Designing a minibinder against Steinernema dynein light chain

The target is dynein light chain from Steinernema: MARFFESTRNLAGAEIEVKKVHMDSETRRAVTETVAESLHELPRVDFYRELSRRIKSTMDRRFGSPWHCVVGERFACNTSNDGHGYIHLKVGPYLHVIVYKTSPGPPKRTSANDKSKH

The starting minibinder is: LRELLRQIREAVNFFLQVVSEGPGVMFTQIMGYDVEIEIDKNDNLTVTVTDENGKSRIFRKYISKEERRRLRQ

Predicted complex (target, then binder):
């Protein structure tokens, strides 16, 4: 089974696939470019933490806060967002990234979460 | 404080619903606090809450795979 270290090692040159997106083209490009640059620039140690931090930080600075970023290896289906921007990427064979924005204030989590399985 | 903890719990539940197995990390912001949520390969959950001055509080808990499955359903 792929291990965390082996997964990040196999990410060199990895292809970025957009699984789902609800954000404009400029914003989407910033996310995908940040991921591509990070695959080259970030060290392999704590890569998931450093990647998620770099993405959130970049998006907060360029497009206003608050942005949120989830990085992990095995994601269930995600069914909700509040319409302020959302993207789900698959990076190589193992890594998934979700980036989304909420309004400045409490997140809106009351729209259907459900069902599915996620 | 009570509202902050409630929203952190909701974020943790969302994170655990999204990251079904293996390691994962989430960075988010709740009520002006930076919140990092991490699950490692041994199912240890770590939540780090950092205020505007950079002071952090860390909460750790083991979450079994059965408990994670219940959160997703």
């Amino acid at each position: 089974m792929a291990r965390f270290f082996e997964s990040t090692r196999n990410l060199a040159g990895a292809e970025i696939e957009v699984k789902k997106v609800h954000m404009d083209s400029e914003t989407r490009r910033a996310v995908t470019e940040t991921v591509a640059e990070s695959l080259h620039e970030l060290p392999r140690v704590d890569f998931y933490r450093e990647l998620s931090r770099r993405i959130k930080s970049t998006m907060d600075r360029r497009f206003g806060s608050p942005w949120h970023c989830v990085v992990g290896e095995r994601f269930a289906c995600n069914t909700s967002n509040d319409g302020h921007g959302y993207i789900h990427l698959k990076v190589g064979p193992y890594l998934h990234v979700i980036v989304y924005k909420t309004s400045p204030g409490p997140p809106k989590r009351t729209s259907a979460n459900d069902k599915s399985k996620h | 404080l009570r509202e902050l903890l409630r929203q952190i719990r909701e974020a943790v539940n969302f994170f655990l619903q999204v990251v079904s197995e293996g390691p994962g990390v989430m960075f988010t912001q709740i009520m002006g606090y930076d919140v990092e949520i991490e699950i490692d390969k041994n199912d240890n959950l770590t939540v780090t809450v950092t205020d505007e001055n950079g002071k952090s509080r860390i909460f750790r808990k083991y979450i079994s795979k059965e408990e994670r499955r219940r959160l997703r359903q």

All structures and changes in binding described here are computed predictions, and none has been checked by measurement.

1. The substitutions are P to V at position 23, E to W at 36 and R to Y at 72. Binder P23 rests on target Y48 and E73, E36 forms salt bridges with target R49 and R53, and R72 grazes target A76. Predicted binding is about unchanged, so the starting design stays. V23 keeps the proline's contacts and W36 lies against both arginines, perhaps replacing charge pairing with packing.

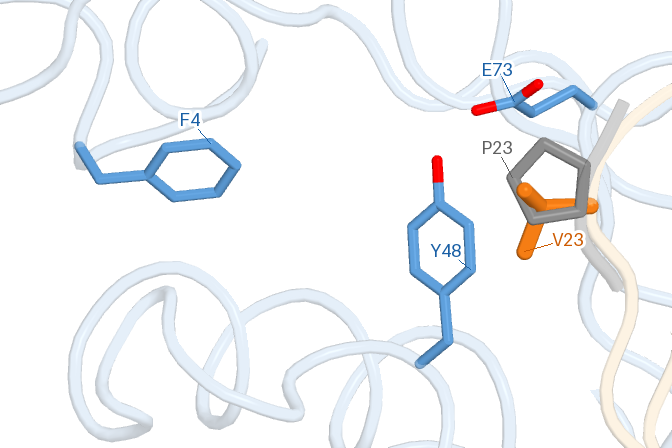
P to V at position 23 beside target F4, Y48 and E73, with the old side chain gray, the new one orange and target residues blue. Here and below, any dashes link polar atoms that lie close in one sampled model; only those that persist from model to model count as bonds in the text.

2. Next come Q to L at position 29, E to K at 36 and R to K at 72. Binder Q29 and R72 only brush the target, while E36 pairs with its arginines. This design scores below the start and is dropped. The binder shifts, and K36 finds no steady partner. Charge repulsion may contribute, but the lysine is not tested alone.

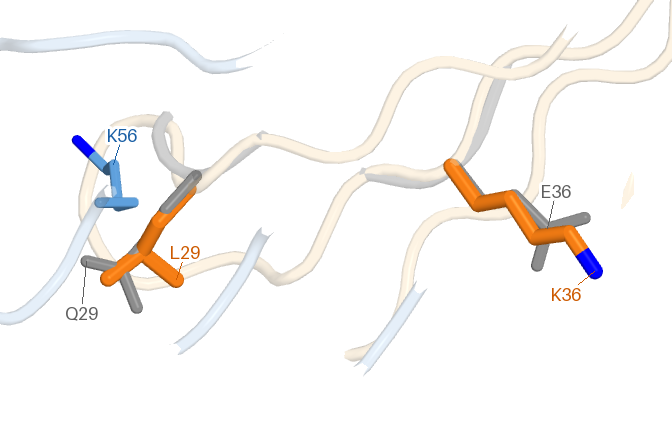
Q to L at 29 and E to K at 36 with target K56, the old binder overlaid on the new pose.

3. This design changes A to P at position 11, F to H at 14 and M to T at 26. Binder A11 has no steady contact, F14 meets target Y100, and M26 meets target V70. Predicted binding is far weaker than at the start. H14 hydrogen-bonds to target Y100, but the binder moves and loses backbone hydrogen bonds to target R74 and A76. Proline may disturb the first helix, and T26 no longer covers target V70.

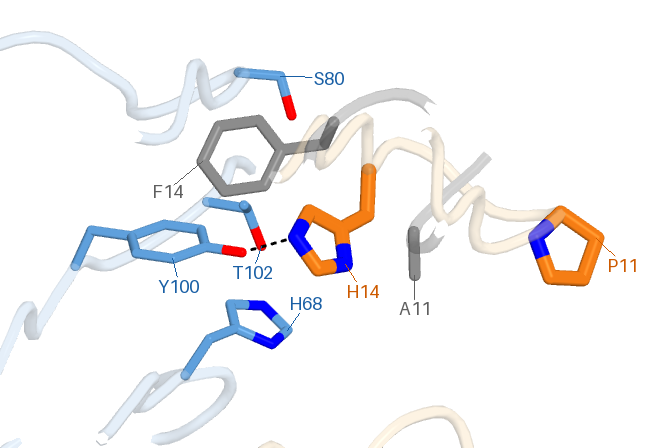
F to H at 14 and A to P at 11 with target H68, S80, Y100 and T102, the old binder overlaid on the new pose.

4. The substitutions are V to R at position 19, E to D at 21 and T to I at 28. The original residues respectively touch target F75, pair with target R74 and hydrogen-bond to target H68. The design scores far below the start. It cannot be placed reliably on the target, so contacts offer no explanation.

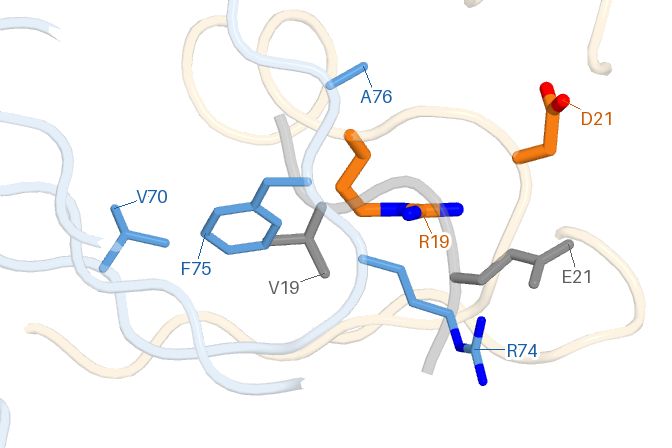
V to R at 19 and E to D at 21, with target V70, R74, F75 and A76.

5. Here the changes are F to Q at position 14, F to G at 27, Q to E at 29 and Q to D at 73. Binder F14 touches target Y100, F27 lies across target R49, S52, R53 and K56, and the glutamines make little or no contact. Predicted binding is stronger, making this the best design so far. E29 forms a salt bridge with target K56, despite lying near target D60, and G27 keeps the backbone hydrogen bond to target C69. The new charge pair may outweigh the lost aromatic packing, though no substitution is isolated.

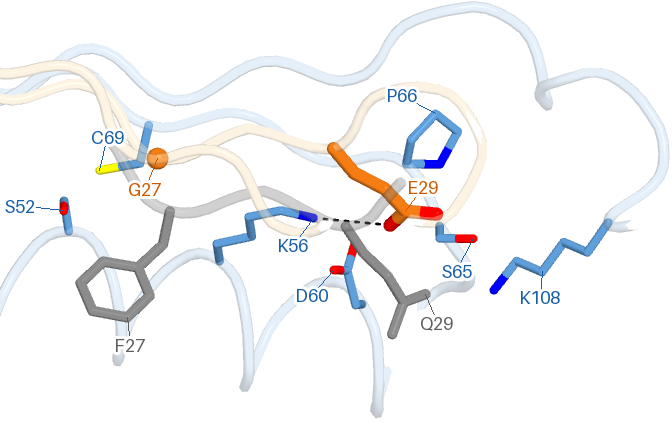
F to G at 27 and Q to E at 29, with target S52, K56, D60, P66 and C69.

6. The next design takes F to S at position 15, Q to M at 17, G to N at 24 and E to D at 52. Binder F15 covers target V70, Q17 grazes target A76, G24 skims target V71 and G72, and E52 has no steady contact. It is expected to be a far weaker binder than design 5. No reliable pose emerges; lost hydrophobic packing at 15 and crowding at 24 are possible causes.

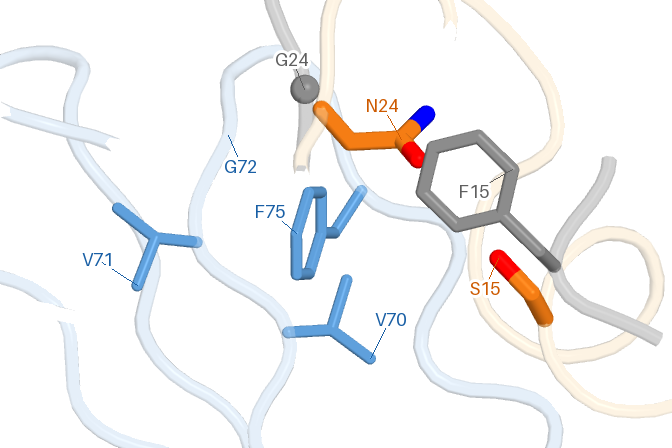
G to N at 24 and F to S at 15, with target V70, V71, G72 and F75.

7. The substitutions are V to L at position 18, G to Q at 27 and K to H at 41. Binder V18 sits against target F75 and T79, G27 offers only its backbone to target C69, and K41 has no steady partner. This scores above design 5 and becomes the best design so far. L18 reaches target V70, F75 and I98, Q27 hydrogen-bonds to target S52 while lying along R53 and K56, and H41 grazes target F4. Fuller hydrophobic packing and the new polar contact may both help.

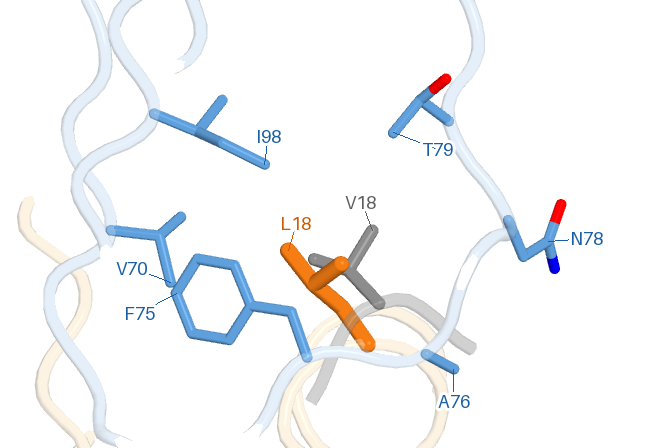
V to L at 18, with target V70, F75, A76, T79 and I98.

8. Now the changes are L to H at position 18, P to M at 23 and V to Y at 25. Binder L18 occupies the hydrophobic patch around target F75, while P23 and V25 both touch target Y48. Predicted binding is far weaker than for design 7. H18 loses target V70 and F75, M23 leaves target Y48, and Y25 reaches target S52, which loses its hydrogen bond to binder Q27. A polar ring probably suits the patch poorly, although the other substitutions may share the cost.

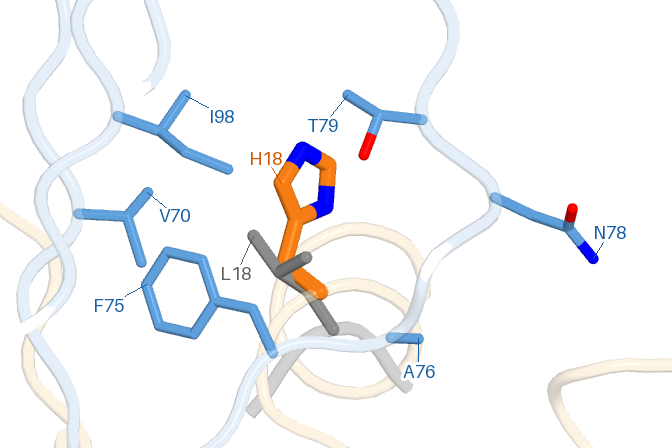
L to H at 18, with target V70, F75, A76, T79 and I98.

9. This design changes Q to F at position 14, P to A at 23 and D to Q at 73. Of the old residues, only binder P23 makes steady contact, with target Y48 and E73. It is expected to be a stronger binder than design 7 and is carried forward. The restored F14 meets target Y100, A23 keeps target Y48 and adds a backbone hydrogen bond to target E73, and binder H41 also bonds to that glutamate. Aromatic packing may help, as may the backbone NH that alanine has and proline lacks.

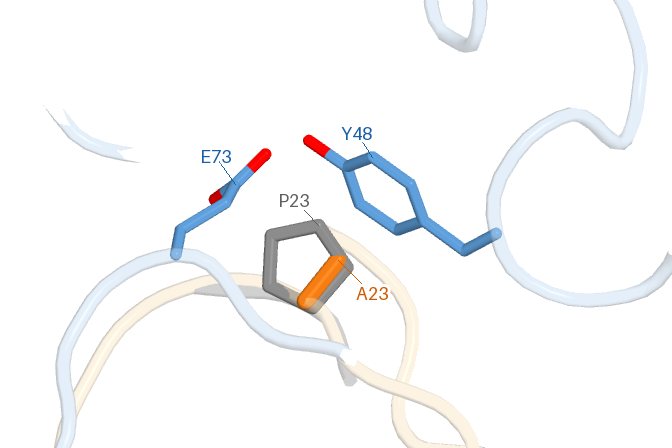
P to A at 23, with target Y48 and E73.

10. Next are S to N at position 20, G to E at 22 and E to N at 36. Binder S20 bonds to the backbone of target R74, G22 skims target E73, and E36 pairs with target R49 and R53. The result scores far below design 9. The binder shifts, N20 loses the backbone bond, N36 has no steady contact, and binder E21 loses its salt bridge to target R74. The loop may need small residues to sit properly.

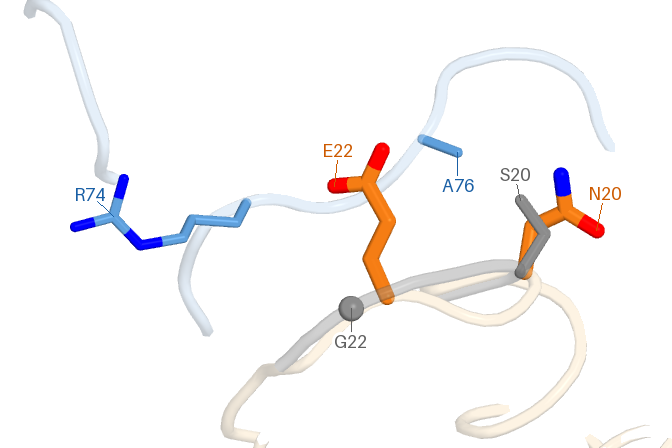
S to N at 20 and G to E at 22 with target R74 and A76, the old binder overlaid on the new pose.

11. The substitutions are L to I at position 18, V to F at 25 and D to G at 34. Binder L18 fills the hydrophobic patch, V25 touches target Y48 and R49, and D34 grazes target K56. Predicted binding is about the same, and design 9 stays. I18 retains target F75 and I98, and F25 keeps the valine's partners. Preserving hydrophobic character seems sufficient here, even though polar contacts from binder Q27 and E38 lapse.

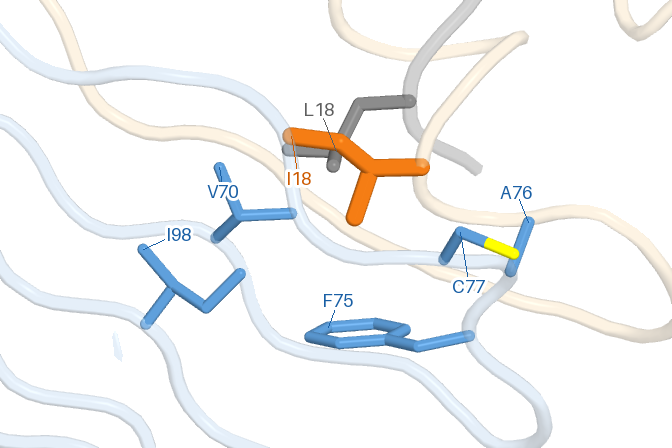
L to I at 18, with target V70, F75, A76, C77 and I98.

12. This design takes Q to E at position 7, A to D at 23, Q to F at 27 and E to Q at 29. Binder Q7 has no steady contact, while A23, Q27 and E29 bond to target E73, S52 and K56 respectively. Against design 9, predicted binding is far weaker. D23 puts negative charge beside target E73, which loses its bond to binder H41. F27 packs without the hydrogen bond to target S52, and Q29 cannot form a salt bridge. Repulsion and lost polar contacts probably add up.

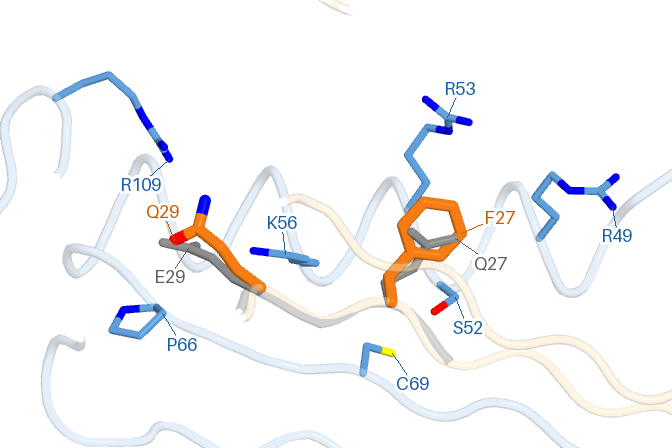
Q to F at 27 and E to Q at 29, with target R49, S52, R53, K56, P66 and C69.

13. The changes are L to D at position 18, M to A at 26 and E to R at 36. Binder L18 and M26 both cover target V70, and E36 pairs with the target's arginines. The design scores far below design 9. No dependable pose is found, but placing a carboxylate in the hydrophobic patch while trimming the methionine is plausibly costly.

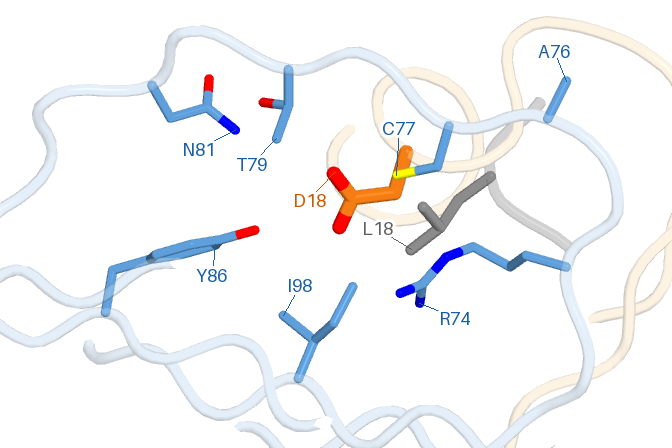
L to D at 18, with target R74, A76, C77, T79 and I98.

14. Here the substitutions are G to E at position 22, A to V at 23 and E to M at 36. Binder G22 and A23 lie by target E73, and E36 by target R49 and R53. This is expected to be a weaker binder than design 9. M36 still touches target R49. E22 pairs with target R74 but sits near the like charge of target E73, and binder S20 and E21 lose their bonds to that arginine. The new salt bridge may displace more useful contacts.

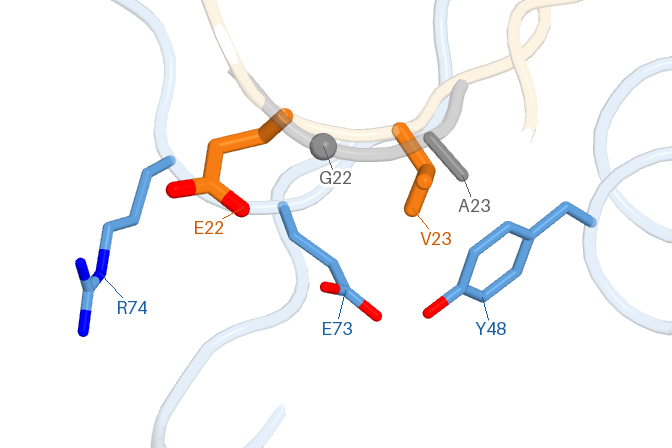
A to V at 23 and G to E at 22, with target Y48, E73 and R74.

15. Next come E to Y at position 10, D to Y at 34 and E to R at 36. Binder E10 has no steady contact, D34 brushes target K56, and E36 pairs with target R49 and R53. The design scores about level with design 9, which stays. Y34 lies against target K56, and R36 against target R49 despite their like charges. Either the salt bridges at 36 matter little or the tyrosine compensates.

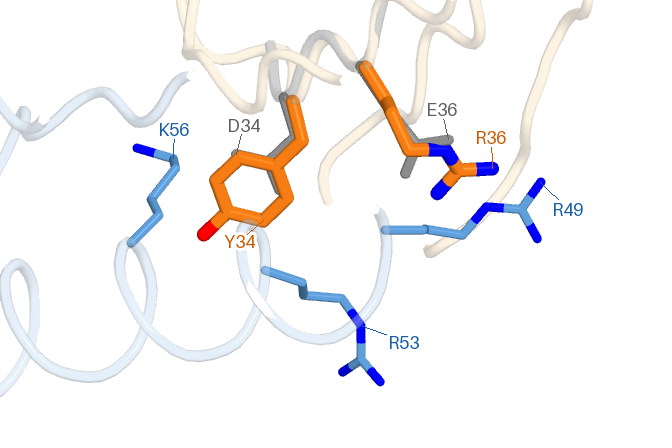
E to R at 36 and D to Y at 34, with target R49, R53 and K56.

16. The substitutions are Q to R at position 17, A to P at 23 and Q to N at 27. Binder Q17 grazes target A76, A23 bonds to target E73, and Q27 bonds to target S52. Predicted binding is essentially unchanged from design 9, which is kept. R17 remains peripheral and N27 preserves the bond to target S52. P23 packs against target E73, but the extra hydrogen bonds from binder positions 23 and 41 disappear, suggesting that they are not essential.

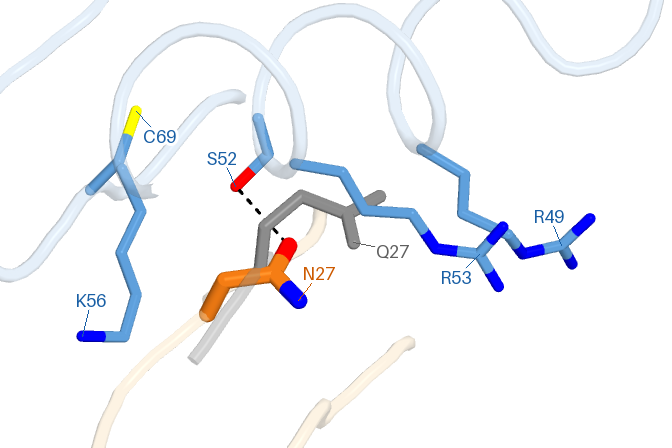
Q to N at 27, with target R49, S52, R53, K56 and C69.

The best overall is design 9, with far stronger predicted binding than the start. It carries V to L at position 18, P to A at 23, F to Q at 27, Q to E at 29 and K to H at 41.

Its sequence is: LRELLRQIREAVNFFLQLVSEGAGVMQTEIMGYDVEIEIDHNDNLTVTVTDENGKSRIFRKYISKEERRRLRQ

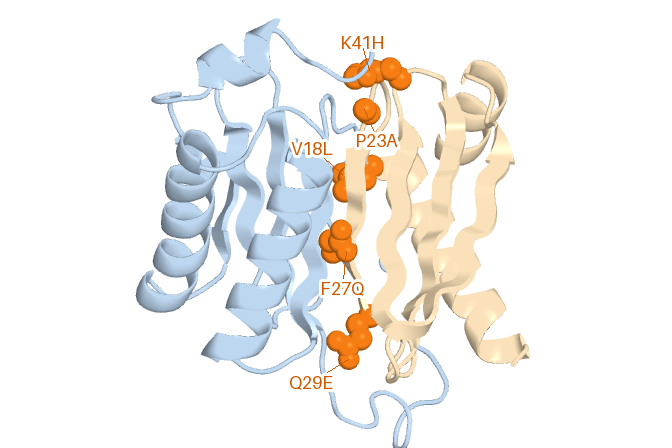
The final complex, with the target pale blue, the binder pale orange and side chains that differ from the start as orange spheres.

The predictions favor a binder whose backbone, at positions 18, 20, 23, 25 and 27, hydrogen-bonds to target A76, R74, E73, V71 and C69. They also favor hydrophobic cover for target V70, F75 and I98, supplied by leucine or isoleucine at binder position 18 together with F15, V19 and M26. Binder F14 adds packing against target Y100, and valine or phenylalanine at 25 suits target Y48.

Around that core, the favored designs use glutamine or asparagine at 27 for target S52, and glutamates at 21 and 29 for target R74 and K56. They keep serine at 20, glycine at 22 and 24, and alanine or proline at 23, while position 36 can tolerate quite different side chains. The predictions argue against polar or charged residues in the hydrophobic patch, acids at 22 or 23 beside target E73, and proline within the first helix. Because substitutions always come in groups, each preference remains an inference.